# Reading a nanobody interface on a helix-turn-helix protein

The starting design is a nanobody that lies against a mostly helical surface of its target, a helix-turn-helix protein from Xanthomonadaceae. All structures and binding outcomes here are computed predictions, not experimental measurements.

Target sequence: MQTSFPFIAMMPPPKDAPDALISRVSSESEAVAVAMQARGFKQSWYAAHLGKSEAYISQIVNGHRRVPDWFVEPFCVLSGSNLLRQYRDWQEALAMVREQSCARRAIRQMAEQLRAVA

Starting nanobody: EVQLVESGGGLVQPGGSLRLSCAASGVISDIDVMGWFRQAPGKGREFVATHFKSSSFSRTNYADSVKGRFTISRDNAGNSVYLQMNSLRAEDTAVYYCLFITMRRGPGRERYTYWGQGTQVTVSS

Structure prediction before any mutation:
Amino acid sequence: MQTSFPFIAMMPPPKDAPDALISRVSSESEAVAVAMQARGFKQSWYAAHLGKSEAYISQIVNGHRRVPDWFVEPFCVLSGSNLLRQYRDWQEALAMVREQSCARRAIRQMAEQLRAVA
Amino acid sequence: EVQLVESGGGLVQPGGSLRLSCAASGVISDIDVMGWFRQAPGKGREFVATHFKSSSFSRTNYADSVKGRFTISRDNAGNSVYLQMNSLRAEDTAVYYCLFITMRRGPGRERYTYWGQGTQVTVSS
Repeated sequence: MQTSFPFIAMMPPPKDAPDALISRVSSESEAVAVAMQARGFKQSWYAAHLGKSEAYISQIVNGHRRVPDWFVEPFCVLSGSNLLRQYRDWQEALAMVREQSCARRAIRQMAEQLRAVA
Repeated sequence: EVQLVESGGGLVQPGGSLRLSCAASGVISDIDVMGWFRQAPGKGREFVATHFKSSSFSRTNYADSVKGRFTISRDNAGNSVYLQMNSLRAEDTAVYYCLFITMRRGPGRERYTYWGQGTQVTVSS
């Protein structure tokens, strides 16, 4: 895993994507693809600046490789767009809300009731 | 030590309205999710509504059972969340809990979940 990206540190901060665009994106790979197309640089450019093969980048764009955590921040800087980070944050928020369901609490309550029947 | 304090619960007739409020007792920075869950007697805690906000992007989500009747909102300062409940039905009777979540972002930032103590909503003739 790379620990720094010197060229990326010199670039301007990325801009937030419009709400409507974030809402239409259906996957992290799509967020990557959209941001890359809007920027207009080739996949080879991203591969070079991220220290990865072009095949690695292609697999992310096509959805055959999951977007790793380390990729998000440097990719947003290179693409000039926060679209990928914004989408991931939104999906993580949905997952965290889902975790607050009472499934585990309900199981615990039923187990306590079962123990009390003794 | 920060507590969420709900208010606005009570007894209301079917078809009536209530507005729930929830505020933190102290300062919580960068709240990403504000939401409402409810728990009816003998049931598990059920999702009601959330408001997600990150930078300029925001989204609300509702349980199917409340869509079109309930509206979640937050104030300009971002420290309070509200739930406007219209066209109330007997099945809406529950203890309503507010929820704040701060998400992990960047080095050293920790994820926290804050729950309120709950406010009773009873819909009965």

Numbering runs sequentially along each chain, not by an antibody scheme. Among the binder's three variable loops, CDR2 sets Phe52, Phe57 and Arg59 around target Trp90, CDR1 rests Val33 on target Ala93, and CDR3 gathers Ile101, Met103 and Arg111 around target Met96. Binder Arg105 forms a salt bridge with target Asp89. Farther along, framework residues Phe37, Phe47 and Trp115 together cover target Val97, Gln100 and Ser101.

## 1. Positions 50, 103 and 111

This variant has arginine in place of Thr50, lysine in place of Met103 and phenylalanine in place of Arg111. Originally, the threonine meets target Val97, the methionine spans target Asp89, Glu92, Ala93 and Met96, and the arginine also leans on Met96.

Predicted affinity decreases sharply, and the binder can no longer be placed reliably. Burying new charges against nonpolar side chains may be costly, although no single change can be blamed.

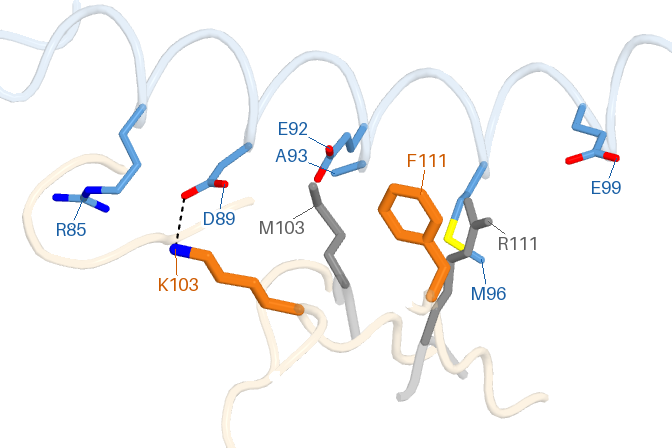
Lysine in place of Met103 and phenylalanine in place of Arg111, with old side chains gray, new ones orange and target residues, including Glu92 and Met96, blue. In every panel, a dashed line is a polar contact in that particular model; a bond that most other predictions lack is treated as absent in the text.

## 2. Positions 102, 106 and 113

CDR3 takes glutamine in place of Thr102, phenylalanine in place of Gly106 and valine in place of Thr113. Thr113 grazes target Gln100, while the others make no lasting contact.

The combination is predicted to be neutral, so the starting design stays. Val113 only brushes target Met96 and Gln100, and the other positions remain unengaged, which fits the lack of effect.

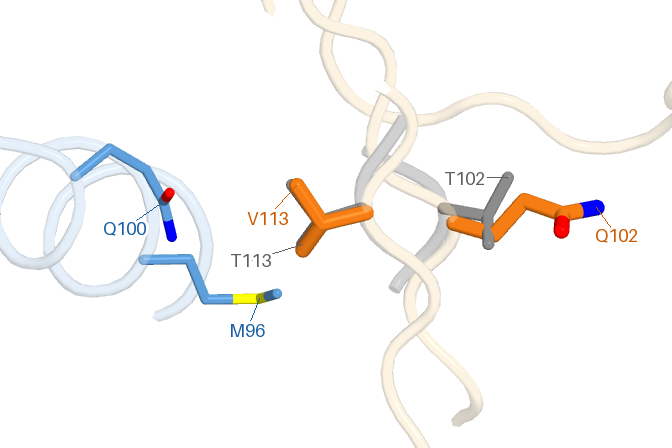
Valine in place of Thr113 and glutamine in place of Thr102, with target Met96 and Gln100.

## 3. Positions 58, 101 and 103

Here the binder has threonine in place of Ser58, leucine in place of Ile101 and isoleucine in place of Met103. Ser58 skims target Asp19, Ile101 rests on target Met96, and Met103 covers target Asp89, Glu92, Ala93 and Met96.

Computed binding is about level, and the changes are not kept. Each new residue retains its predecessor's partners, suggesting that these conservative swaps preserve the fit.

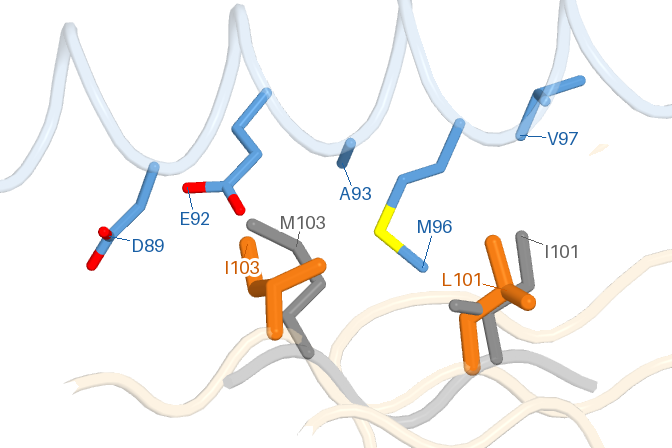
Isoleucine in place of Met103 and leucine in place of Ile101, with target Glu92, Ala93 and Met96.

## 4. Positions 58, 99 and 113

The changes are aspartate in place of Ser58, methionine in place of Leu99 and histidine in place of Thr113. The old contacts are faint: the serine with target Asp19, the others with target Gln100.

The variant ranks far lower than the starting design and yields no dependable complex. Repulsion between the new aspartate and target Asp19 is one plausible cause.

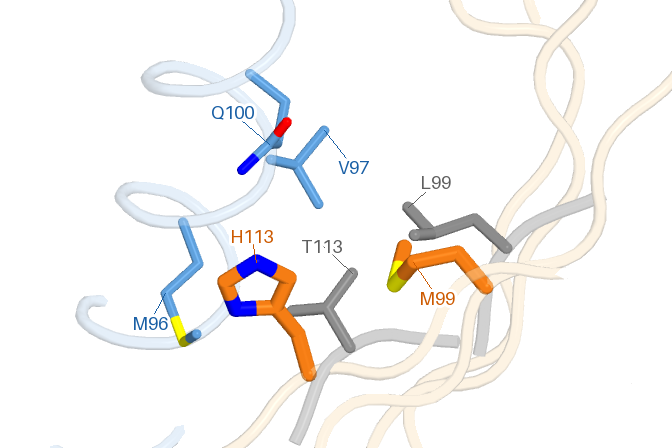
Histidine in place of Thr113 and methionine in place of Leu99, with target Met96, Val97 and Gln100.

## 5. Positions 54, 55 and 56

CDR2 receives threonine in place of Ser54, asparagine in place of Ser55 and aspartate in place of Ser56. Ser54 lightly touches target Arg85 and Asp89, Ser55 grazes target Asp16 and Arg85, and Ser56 hydrogen-bonds to that same Asp16.

Against the starting design, computed binding goes down steeply, leaving the binder's position uncertain. Aspartate cannot donate the hydrogen bond that serine can, and it probably repels target Asp16 as well.

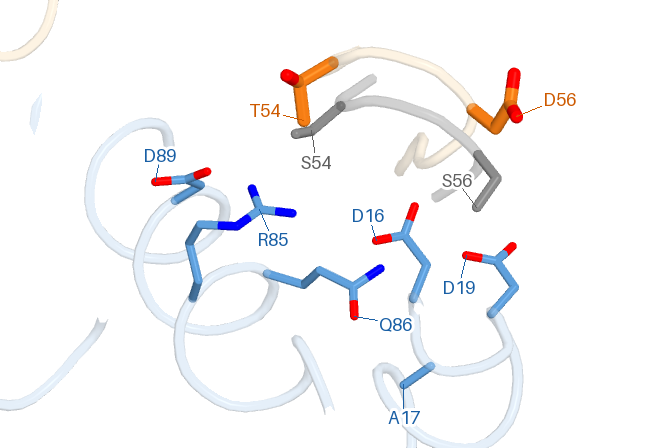
Aspartate in place of Ser56 and threonine in place of Ser54, with target Asp16, Arg85 and Asp89.

## 6. Positions 52, 57 and 59

This variant puts tryptophan in place of Phe52, leucine in place of Phe57 and lysine in place of Arg59. All the old residues press against target Trp90. Phe52 also meets target Asp89 and Ala93, Phe57 meets target Asp19 and Ile22, and Arg59 hydrogen-bonds to target Ser23.

It is predicted to bind much worse than the starting design, with no trustworthy arrangement. Charge and hydrophobic character are broadly conserved, so shape seems to matter here.

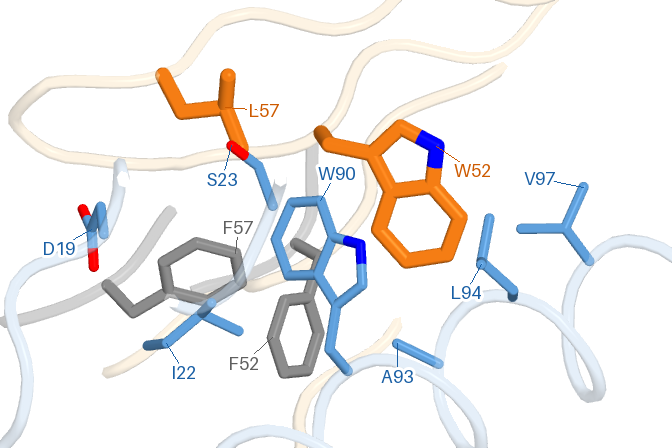
Tryptophan in place of Phe52 and leucine in place of Phe57, with target Ile22, Trp90 and Ala93.

## 7. Positions 32, 55 and 103

The binder takes asparagine in place of Asp32, arginine in place of Ser55 and leucine in place of Met103. Asp32 has no stable partner, Ser55 grazes target Asp16 and Arg85, and Met103 covers target Asp89, Glu92, Ala93 and Met96.

Predicted affinity increases, making this the best design so far. Arg55 forms a salt bridge with target Asp16, Leu103 keeps only target Asp89 and Ala93, and Asn32 stays unengaged. Binder Ile31 now reaches target Asp89, while binder Val33 and Ile101 reach target Val97. The new charge pair is a likely contributor, though this variant does not isolate it.

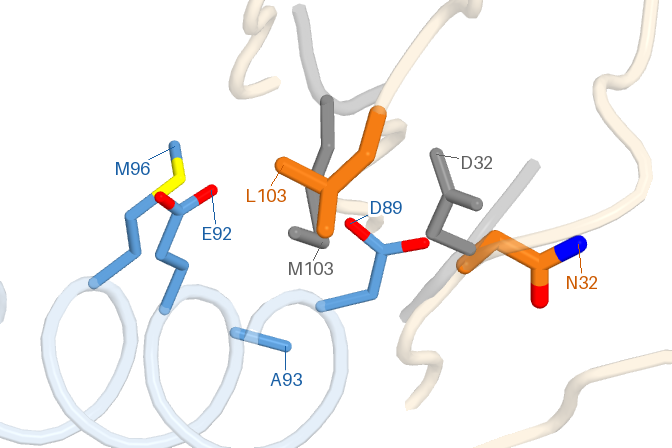
Leucine in place of Met103 and asparagine in place of Asp32, with target Asp89, Glu92, Ala93 and Met96.

## 8. Positions 58, 103 and 113

Next come threonine in place of Ser58, isoleucine in place of Leu103 and valine in place of Thr113. Leu103 lies against target Asp89 and Ala93, Ser58 skims target Asp19, and Thr113 brushes target Met96 and Gln100.

The variant ranks higher and becomes the best design so far. Ile103 covers target Glu92, Ala93 and Met96, Val113 settles against target Gln100, and Thr58 remains peripheral. Closer nonpolar packing along the helix may explain the gain. The same residues appear in neutral variants 2 and 3, so their value seems to depend on context.

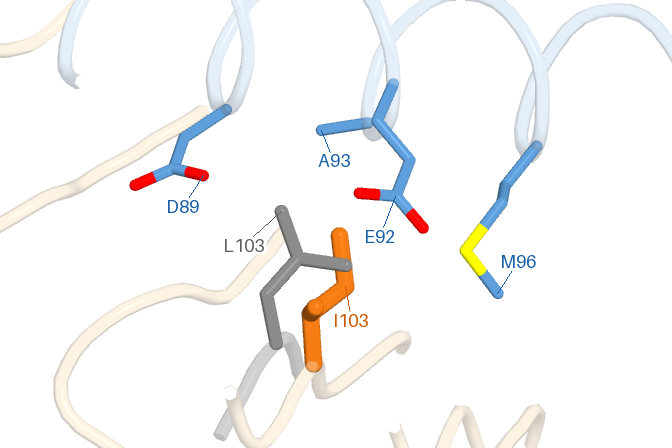
Isoleucine in place of Leu103, with target Asp89, Glu92, Ala93 and Met96.

## 9. Position 57

The only change is arginine in place of Phe57, whose ring sits against target Asp19, Ile22 and Trp90.

It is predicted to be strongly deleterious relative to variant 8, and no reliable complex emerges. Despite the nearby aspartate, this site apparently needs a nonpolar ring more than a complementary charge.

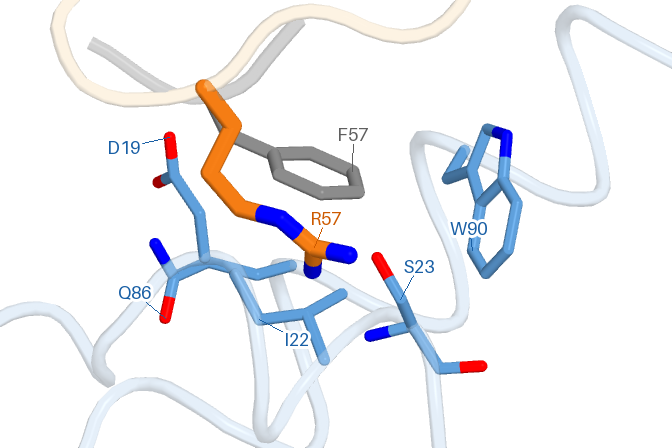
Arginine in place of Phe57, overlaid on the earlier design's pose, with target Asp19, Ile22 and Trp90.

## 10. Positions 52, 101 and 105

This variant carries threonine in place of Phe52, methionine in place of Ile101 and leucine in place of Arg105. Phe52 contacts target Asp89, Trp90 and Ala93, and Ile101 contacts target Met96 and Val97. Arg105 forms salt bridges with target Glu73 and Asp89 while lying against the target's like-charged Arg85.

Computed binding goes down far below that of variant 8, with the binder's placement unresolved. Losing the ring, the salt bridges or both could account for this.

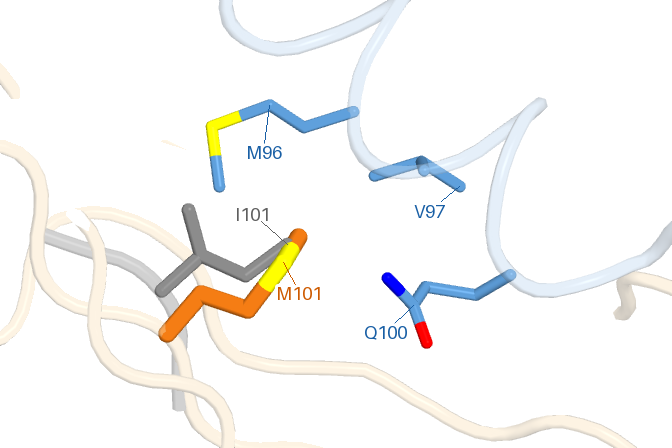
Methionine in place of Ile101, with target Met96, Val97 and Gln100.

## 11. Position 102

Glutamine in place of Thr102 is now tried alone. The threonine has no persistent contact with the target.

The change is predicted to be beneficial and joins the best design so far. Gln102 merely grazes target Met96, but binder Arg105 gains a salt bridge with target Glu92 and stops pressing on target Arg85. The effect may therefore be indirect, through the shape of CDR3. In variant 2, different neighbours may have masked it.

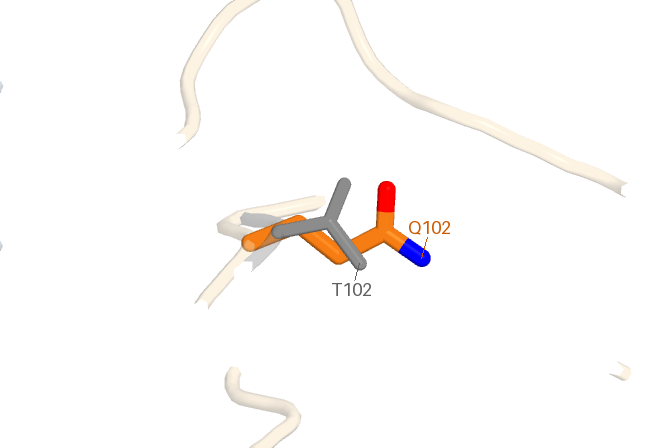
Glutamine in place of Thr102, with no target residue near enough to draw.

## 12. Positions 58, 59 and 111

The changes are asparagine in place of Thr58, isoleucine in place of Arg59 and threonine in place of Arg111. Thr58 now lacks a regular partner. Arg59 hydrogen-bonds to target Ser23 and rests on target Trp90, while Arg111 lies along target Glu92 and Met96, forming a salt bridge with the glutamate.

Predicted affinity decreases greatly from variant 11, and the binding geometry is uncertain. The shorter replacements probably cannot reproduce arginine's mix of packing and polar bonding.

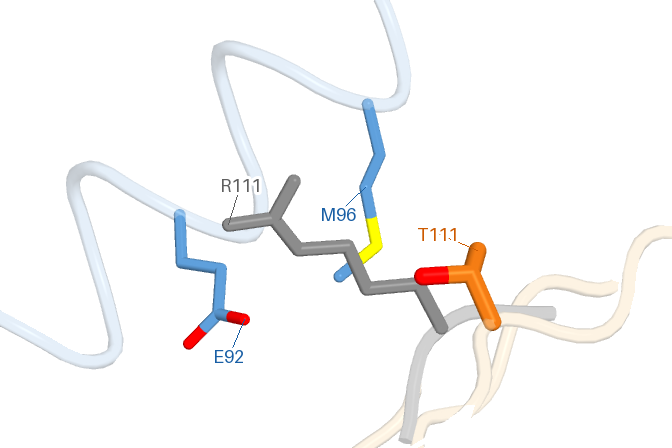
Threonine in place of Arg111, with target Glu92 and Met96.

## 13. Positions 57, 59 and 103

The binder has histidine in place of Phe57, asparagine in place of Arg59 and arginine in place of Ile103. Phe57 and Arg59 together engage target Asp19, Ile22, Ser23 and Trp90, and Ile103 covers target Glu92, Ala93 and Met96.

This ranks far lower than variant 11, with no credible bound structure. Each change could erode nonpolar packing, but their effects cannot be separated.

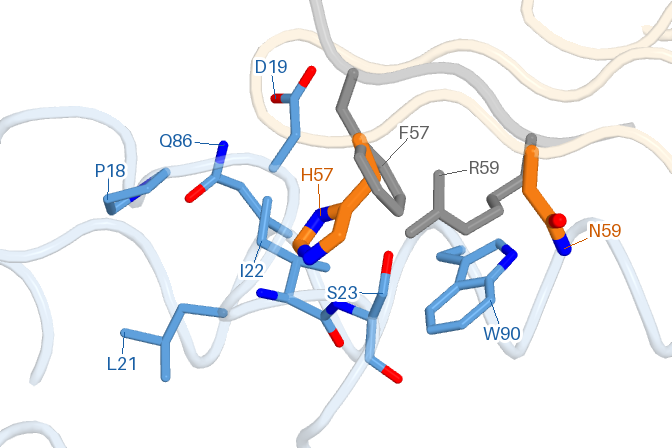
Histidine in place of Phe57 and asparagine in place of Arg59, overlaid on the earlier design's pose, with target Ile22, Ser23 and Trp90.

## 14. Position 103

This variant puts phenylalanine in place of Ile103, which touches target Glu92, Ala93 and Met96.

It is predicted to bind worse than variant 11. The ring keeps the same partners, but the salt bridge from binder Arg105 to target Glu92 gives way to one from binder Arg109, and binder Phe37 loses target Ser101. The extra bulk may shift how the nanobody sits.

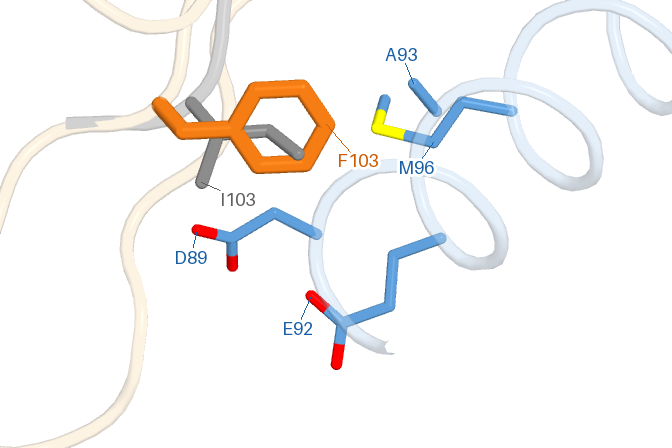
Phenylalanine in place of Ile103, with target Asp89, Glu92, Ala93 and Met96.

## 15. Position 55

Here the change is tyrosine in place of Arg55, the salt-bridge partner of target Asp16.

Computed binding goes down sharply from variant 11. The tyrosine only brushes target Arg85. Binder Arg105 loses its bridge to target Glu92 and leans on Arg85 again, while binder Arg109 pairs with target Asp89 and Glu92. Those new pairs apparently cannot compensate, which supports a role for Arg55 in variant 7's gain.

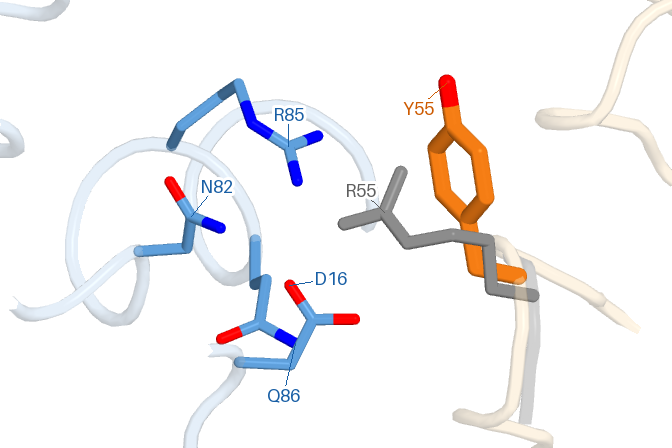
Tyrosine in place of Arg55, with target Asp16, Asn82, Arg85 and Gln86.

## The resulting design

Variant 11 is the best overall and is predicted to bind far better than the start, with a confidently modelled interface. It carries forward Asn32, Arg55, Thr58, Gln102, Ile103 and Val113.

Final nanobody: EVQLVESGGGLVQPGGSLRLSCAASGVISDINVMGWFRQAPGKGREFVATHFKSRSFTRTNYADSVKGRFTISRDNAGNSVYLQMNSLRAEDTAVYYCLFIQIRRGPGRERYVYWGQGTQVTVSS

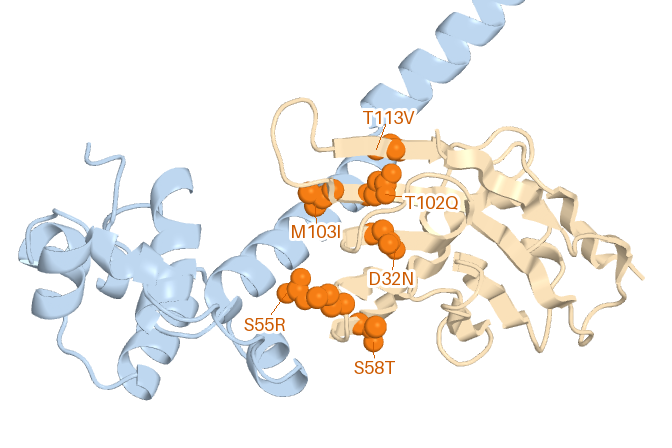
The whole final complex, with the target pale blue, the binder pale orange and side chains that differ from the start as orange spheres.

## What this target wants from a binder

The predictions favor a closely fitted core, with binder Phe52, Phe57 and Arg59 around target Trp90. Of these, only Phe57 is tested alone. Along target Ala93, Met96, Val97 and Gln100, they favor medium-sized aliphatic side chains at binder positions 101 and 103, with Val113, Thr50 and the framework aromatics completing the modelled surface.

Around that core, they favor arginines facing acidic residues: binder Arg55 for target Asp16, Arg105 for target Asp89 and Glu92, and Arg111 for target Glu92. Glutamine at binder position 102 appears to help indirectly.

Single changes argue against arginine at binder position 57, phenylalanine at 103 and tyrosine at 55. Combined changes suggest, less firmly, avoiding acidic residues at 56 and 58, positive charges at 50 and 103, and the loss of Phe52 or the interface arginines.